# A minibinder against a Roseobacteraceae head-tail joining protein

The surface covered by this binder ran along a largely hydrophobic helix near the target's N terminus and onto the neighboring strands and loops. The target was a head-tail joining protein from Roseobacteraceae, or possibly one domain of it. All structures and outcomes here were computed, and none was measured.

Target sequence: MTIKALRNVSKVVSRVFGEPAIRIRFDDASELPVRVIFQESFSDMDANGVAIGERQPTAWIQTSAGIDTRDLLQISGVNYRILSTEPDGYGLLRLDLGED

Starting binder sequence: SISARVSLRRRGGRVELRLEARRGDRIYVRILPIPEERVPKNLAAALEEIRRHLRREMEKENQ

Predicted complex (target, then binder):
């Protein structure tokens, strides 16, 4: 049970909380619909509400989507470069994004 | 014994989805940040759907 069950629900999680996006493949520019959980840039704040830093845009995509770090990800009409990826161990891949 | 719990909570100005899979005395927890604008209006139904799916996946391992 365990990690496998938590991994297997990632599709439902992405369906419920995600939004549509477009994967633009690096090798032929083809466009594939995907779903992502997308967090825009946020200022992190301390306990007093004072900004302590800016966070890059971040997205979570199913690992099974097969995204490549050279692909572009279009979310709400904005193209993003994929700066780094980190698997979460539960079927989602965290993408740190930069505007293209 | 197995149980599955799914909840959404607000922590420090953020919204977090918490998935809990319990088997006996072992607990597996996954936490995922969720944009507030993506929280559905019928949240209870959405969380219950995810919980049922998680419970179903856990039951497959008992077969």
């Amino acid at each position: 049970m365990t990690i496998k069950a938590l991994r297997n629900v990632s599709k439902v999680v992405s369906r419920v909380f995600g939004e549509p996006a477009i994967r633009i493949r690096f090798d032929d520019a083809s466009e594939l619909p995907v779903r992502v959980i997308f967090q825009e840039s946020f200022s992190d704040m301390d306990a007093n509400g004072v900004a302590i830093g800016e966070r890059q845009p971040t997205a979570w995509i199913q690992t099974s989507a097969g995204i490549d770090t050279r692909d572009l990800l279009q979310i709400s009409g904005v193209n993003y470069r994929i700066l780094s990826t980190e698997p979460d161990g539960y079927g989602l891949l965290r993408l740190d994004l930069g505007e293209d | 014994s197995i149980s599955a719990r799914v909840s959404l909570r607000r922590r420090g100005g953020r919204v977090e989805l918490r998935l809990e899979a319990r088997r006996g005395d072992r607990i597996y927890v996954r936490i995922l940040p969720i944009p507030e604008e993506r929280v559905p209006k019928n949240l209870a139904a959405a969380l219950e759907e995810i919980r049922r799916h998680l419970r179903r996946e856990m039951e497959k391992e008992n077969q």

The 63-residue binder presented three strands, a loop and a helix. Its own helix lay along the target's A5 to F17, its third strand met the target's W60, D88, Y90 and L92, and its loop passed the target's E19 and I37. Every mutation was made in the binder, on the working design, meaning the best one so far.

## Around the target's F17 and the adjoining strands

The first design carried L8F/P35L. The binder's L8 had rested on the target's F17, and P35 on the target's I37. Versus the starting design, this variant was probably the weaker binder. F8 still met F17, while L35 shifted to the target's Q39 and the binder's R38 lost a backbone hydrogen bond to F17 but gained a salt bridge to the target's E19. Removing the proline may have loosened the loop, although neither mutation was tested alone.

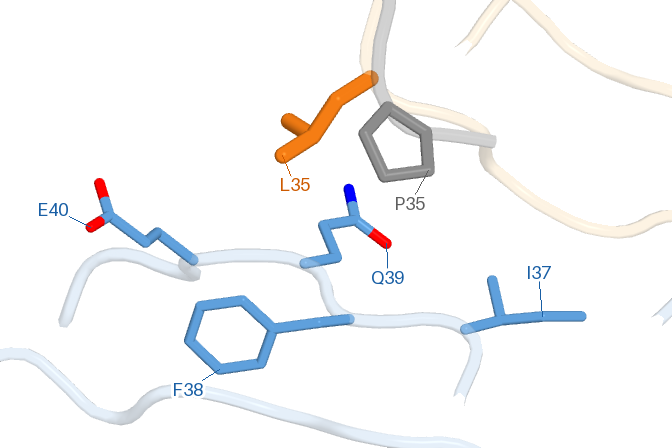
P35L beside the target's I37, F38, Q39 and E40, with the old side chain gray, the new one orange and target residues blue. Only one of the repeated predictions is pictured each time, with dashes for its possible hydrogen bonds; the text counts only contacts that most of the models share.

P40Q replaced another loop proline, this one lying against the target's F17. Introducing it sharply decreased predicted affinity, and the binder could no longer be placed reliably. Proline offers an aromatic ring a compact nonpolar surface while restraining the backbone, and a flexible, polar glutamine presumably did neither.

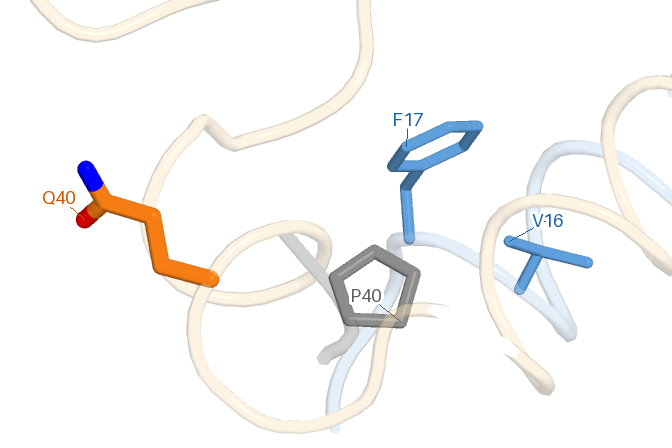
P40Q overlaid on the earlier design's pose, near the target's V16 and F17.

L8F/L47M changed the leucine at position 8 again, along with one that only grazed the target's F17. The pair was predicted to be neutral for affinity and was not kept. Neither new side chain held a steady contact, though the binder's L43 now reached F17. That L8F was tolerated here cast suspicion on P35L in the first design.

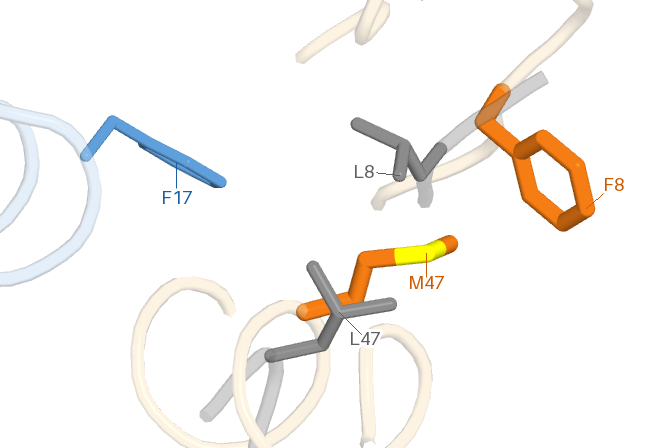
L8F and L47M with the target's F17.

R30F/P33K altered the third strand. R30 had formed a salt bridge with the target's D88, hydrogen-bonded to the backbone of L6 and Y90, and lain against Y90 and L92; P33 had sat on the target's W60. Modelled binding deteriorated. F30 touched D88 and Y90 but could not hydrogen-bond, and K33 hardly reached W60. Either loss could have been responsible.

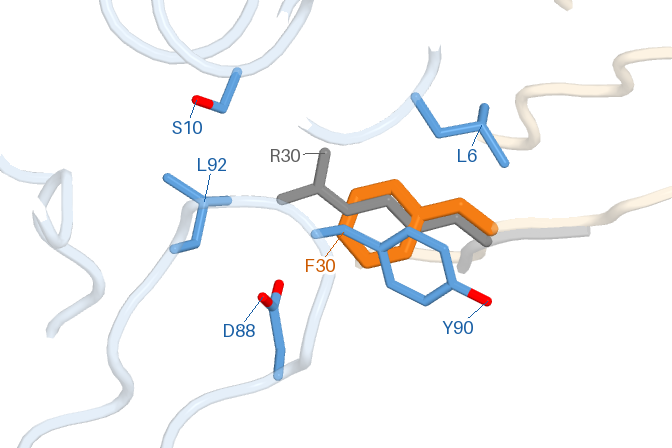
R30F among the target's L6, S10, D88, Y90 and L92.

## The target's N terminus and the facing binder helix

In R23L/A46G, the arginine had touched the target's M1, and the alanine had just brushed its V16. The resulting interface was predicted to bind better, and this became the working design. L23 settled on the target's I3, while G46 remained marginal. Elsewhere, the binder's R38 paired with the target's E19, L43 met F17 and E61 met K4. Leucine plausibly suited the nonpolar N terminus, but the gain could not be assigned to either mutation.

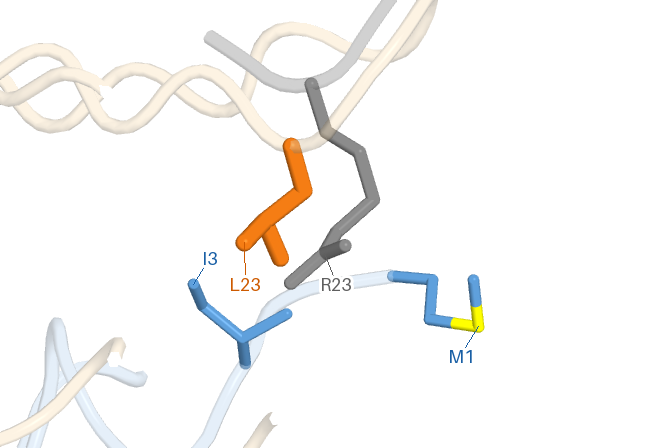
R23L next to the target's M1 and I3.

E57I removed a helix glutamate that lay against the target's A5 and N8 and hydrogen-bonded to N8. Against the working design, the variant was probably a weaker binder. I57 kept both packing contacts without the hydrogen bond, and the binder's L23, L54 and E61 each lost an interaction. A β-branched side chain may have sat awkwardly in this helix and disturbed its neighbors.

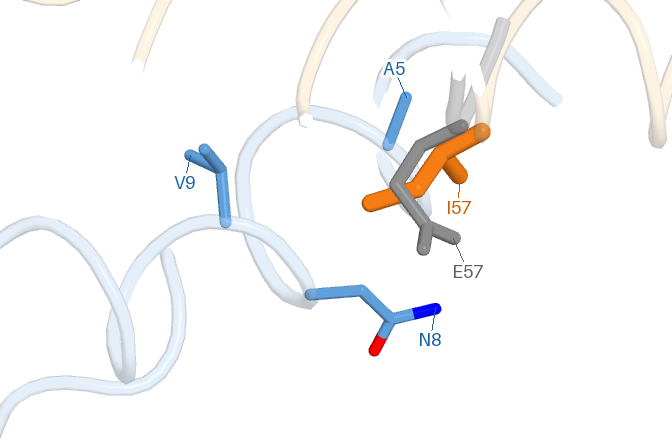
E57I facing the target's A5, N8 and V9.

## Nonpolar contacts along the target helix

L17Q/P35I changed a leucine that covered the target's V13 and F17, and the proline that now touched its I37 and Q39. Together they greatly decreased expected affinity, leaving no dependable model of the complex. A polar amide on that hydrophobic patch was a likely cause, although losing the loop proline may have contributed.

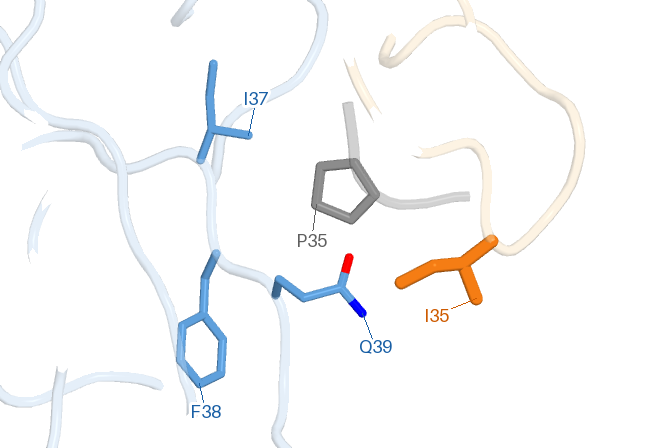
P35I superimposed on the earlier design's pose, with the target's I37, F38 and Q39.

L54Y/M58Q followed. L54 had nestled among the target's A5, L6 and V9, and M58 had touched A5. These substitutions severely reduced predicted affinity, and again no convincing bound arrangement emerged. Tyrosine was perhaps too large for the leucine's site, and glutamine made the adjacent surface more polar.

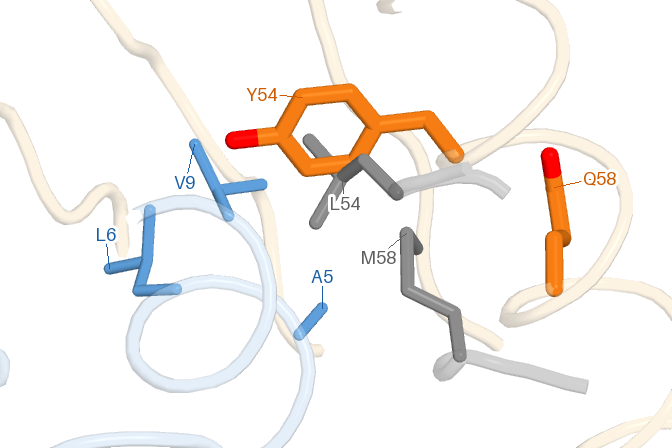
L54Y and M58Q at the target's A5, L6 and V9.

## The polar rim and the D88–Y90 loop

E37R/E61Y replaced two glutamates. E37 had hydrogen-bonded to the target's Q39, while E61 had touched its I3 and K4 and hydrogen-bonded to the backbone of K4 and A5. Computed binding remained comparable, so the working design stood. R37 bonded to the target's F38 backbone and took over the E19 salt bridge from the binder's R38. Y61 kept K4 and hydrogen-bonded to the target's N8. The design seemed to have traded one set of peripheral contacts for another.

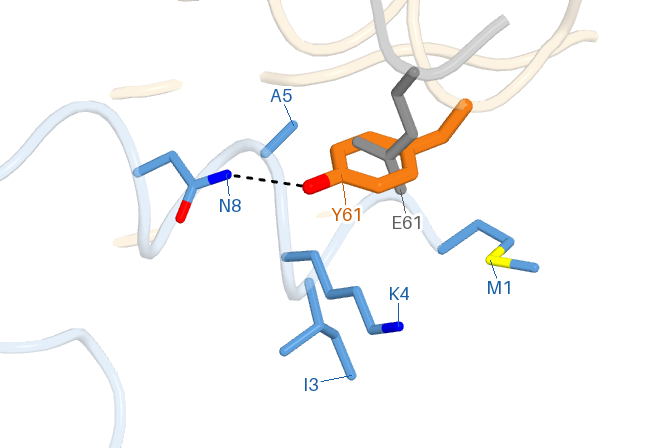
E61Y beside the target's M1, I3, K4, A5 and N8.

R30H changed only the arginine that paired with the target's D88 and both packed against and hydrogen-bonded to L6 and Y90. This interface was predicted to bind better, and the mutation was carried forward. H30 gave up the salt bridge and backbone bonds, but hydrogen-bonded to D88 and lay against D88 and Y90. The binder's L32 also regained the target's W60. A compact ring may have let the strand seat more closely while retaining the polar link that phenylalanine could not make.

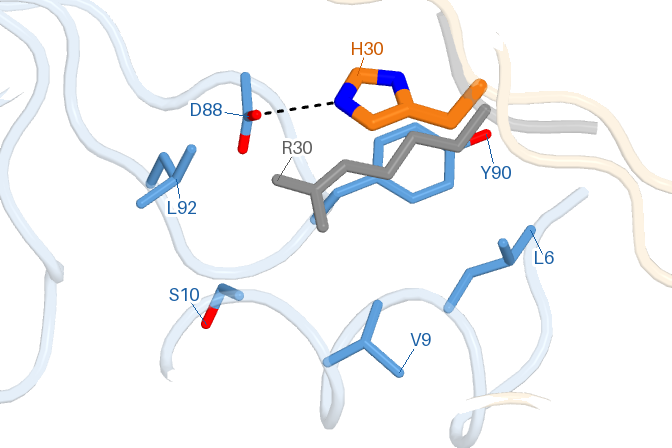
R30H surrounded by the target's L6, V9, S10, D88, Y90 and L92.

E57W revisited the glutamate on the target's A5 and N8. The variant was probably as good a binder as the working design, and was set aside. W57 packed on both residues without the N8 hydrogen bond, so losing that bond could not by itself explain the isoleucine result. Tryptophan's broad surface, or its lack of β-branching, may have made the difference.

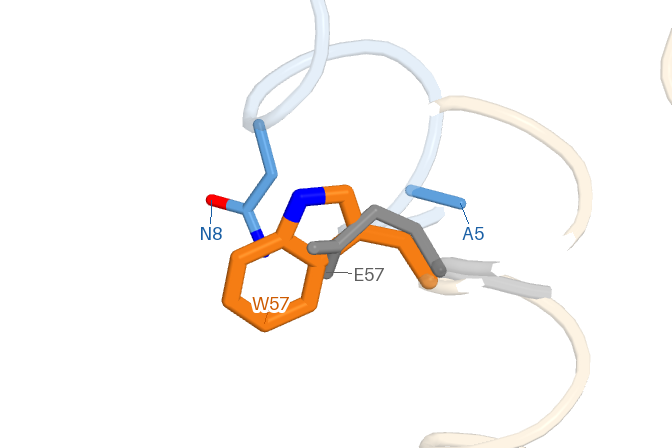
E57W against the target's A5 and N8.

H30R/H53Q changed the histidine at the target's D88 and Y90, and another that rested on its V12. Introducing the pair decreased predicted affinity. R30 recovered its salt bridge and backbone bonds, and Q53 touched the target's V9 and V12. However, the binder's L32 left W60, and R38 lost its backbone bonds to the target's F17 and G18. This agreed with the earlier preference for H30, leaving the effect of H53Q uncertain.

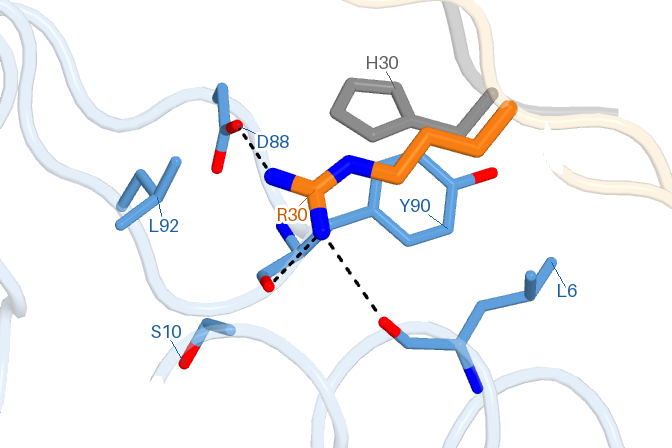
H30R with the target's L6, S10, D88, Y90 and L92.

## The two helices and the loop by the target's E19

E49Q neutralized a glutamate that lay on the target's V12 and paired with its R15. The substitution was essentially neutral for modelled affinity and was not retained. Q49 still touched V12, suggesting that the lost salt bridge had contributed little, as is common for pairs open to water.

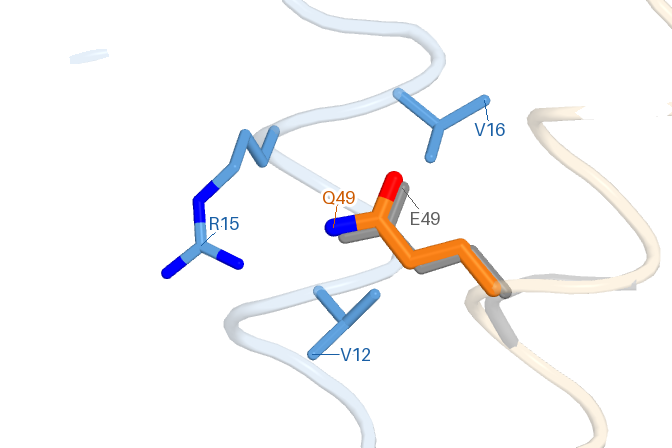
E49Q near the target's V12, R15 and V16.

V29I/L54I combined two conservative changes. V29 had only skimmed the target's L6 and Y90, whereas L54 had packed on A5, L6 and V9. Predicted binding deteriorated. I29 stayed marginal, I54 lost A5, and the binder's L19 came off the target's L6. Leucine's shape probably mattered at position 54, though an effect of V29I could not be excluded.

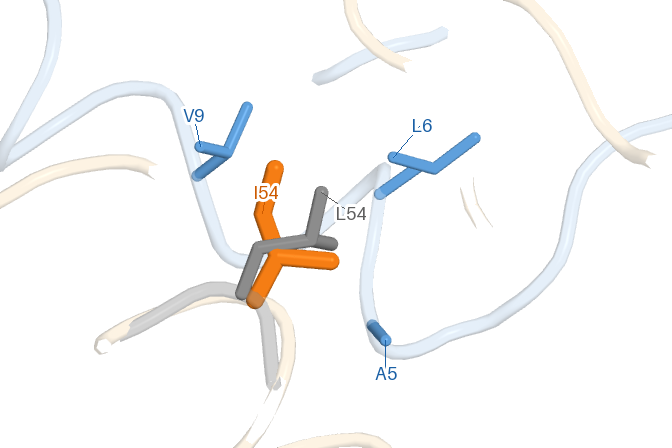
L54I opposite the target's A5, L6 and V9.

E37K/R38K altered the loop. E37 had by now only glancing contact with the target's F38, Q39 and E40. R38 had paired with the target's E19 and bonded to the backbone of F17 and G18, but also lay near the target's positively charged R35. The interface was computed to bind better, and this became the working design. K38 kept the E19 salt bridge, bonded to the F38 backbone and was clear of R35, while K37 just brushed E40. Reduced repulsion was a plausible reason, but the two mutations were not separated.

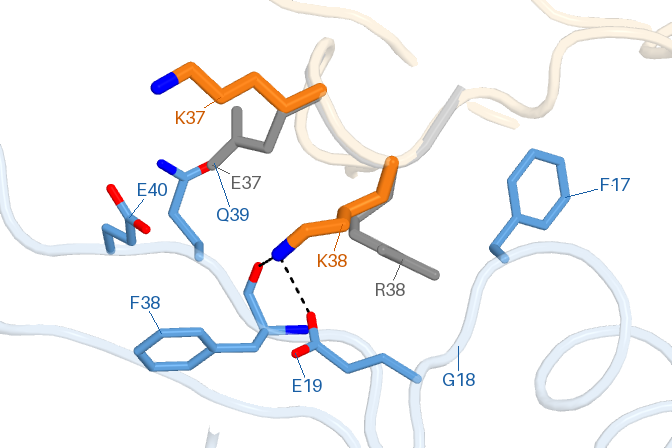
E37K and R38K beside the target's F17, G18, E19, F38, Q39 and E40.

H30R/L54V changed the histidine on the target's D88 and Y90 together with the leucine among its A5, L6 and V9. This variant was probably a far weaker binder. V54 scarcely reached its partners, R30 touched L6 and Y90 without pairing with D88, and the binder's L32 and P33 both lost the target's W60. The short valine likely left a gap, compounding the return to arginine.

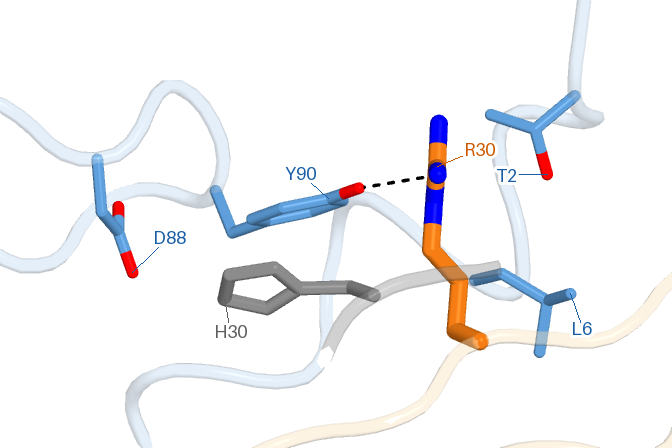
H30R near the target's T2, L6, D88 and Y90.

E49D shortened the glutamate at the target's V12 and R15. It left expected affinity about unchanged and was not adopted. D49 kept the salt bridge but lost V12, the reverse of the glutamine variant, so neither contact appeared essential on its own.

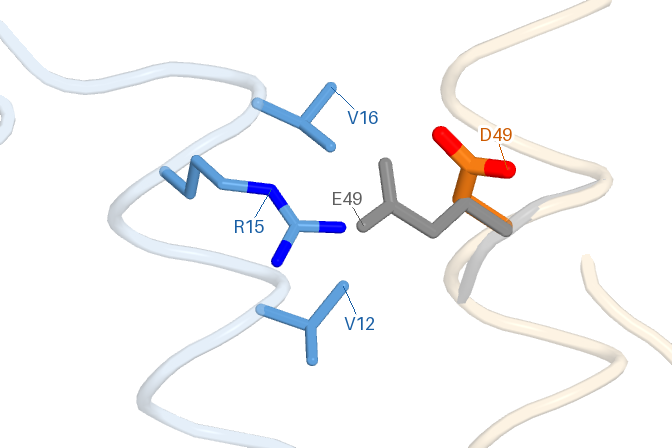
E49D with the target's V12, R15 and V16.

L19Y enlarged a strand residue that touched the target's L6. The substitution was predicted to be neutral for affinity and was not kept. Y19 spread across the target's L6, V9 and V13, so there was room for a ring, but the contacts did not explain why the wider coverage brought no gain.

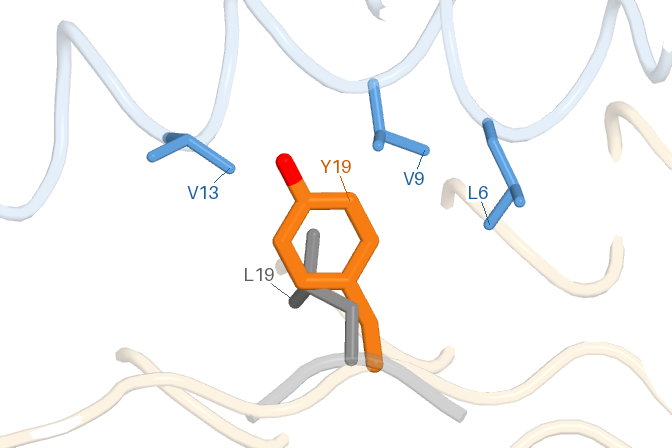
L19Y along the target's L6, V9 and V13.

## What this surface favored

The best design carried R23L/R30H/E37K/R38K/A46G and was predicted to bind far better than the starting one, with a confidently modelled interface.

Final binder sequence: SISARVSLRRRGGRVELRLEARLGDRIYVHILPIPEKKVPKNLAAGLEEIRRHLRREMEKENQ

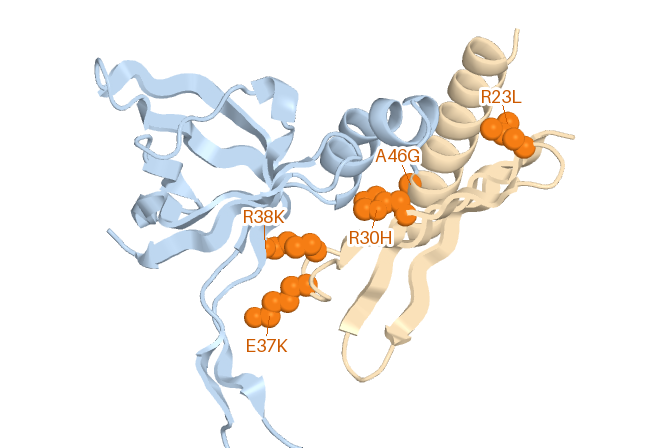
The final complex, with the target pale blue, the binder pale orange and side chains that differ from the start as orange spheres.

The predictions favored nonpolar cover along the target helix. The binder's L54 fitted the target's A5, L6 and V9, while L17 and I50 covered V13 and F17, and L8, I34, P40 and L43 surrounded F17. Glutamine at position 40 was very costly by itself. Every design that replaced L17, P35 or L54 also fared worse, though always with a second mutation present.

Beside that helix, the models preferred histidine to arginine at binder position 30, facing the target's D88 and Y90, with L32 and P33 seated on W60. Lysines at 37 and 38 were favored together, with K38 meeting the target's E19. R23L/A46G also helped as a pair, although L23 held no steady contact in the final model. Binder positions 19, 49 and 61 were more permissive, and 57 accepted tryptophan but not isoleucine.

On these predictions, a binder should keep its loop prolines and leucine at 54, avoid polar side chains on the target's V13–F17 patch, and not count on an extra salt bridge or a larger side chain to strengthen binding.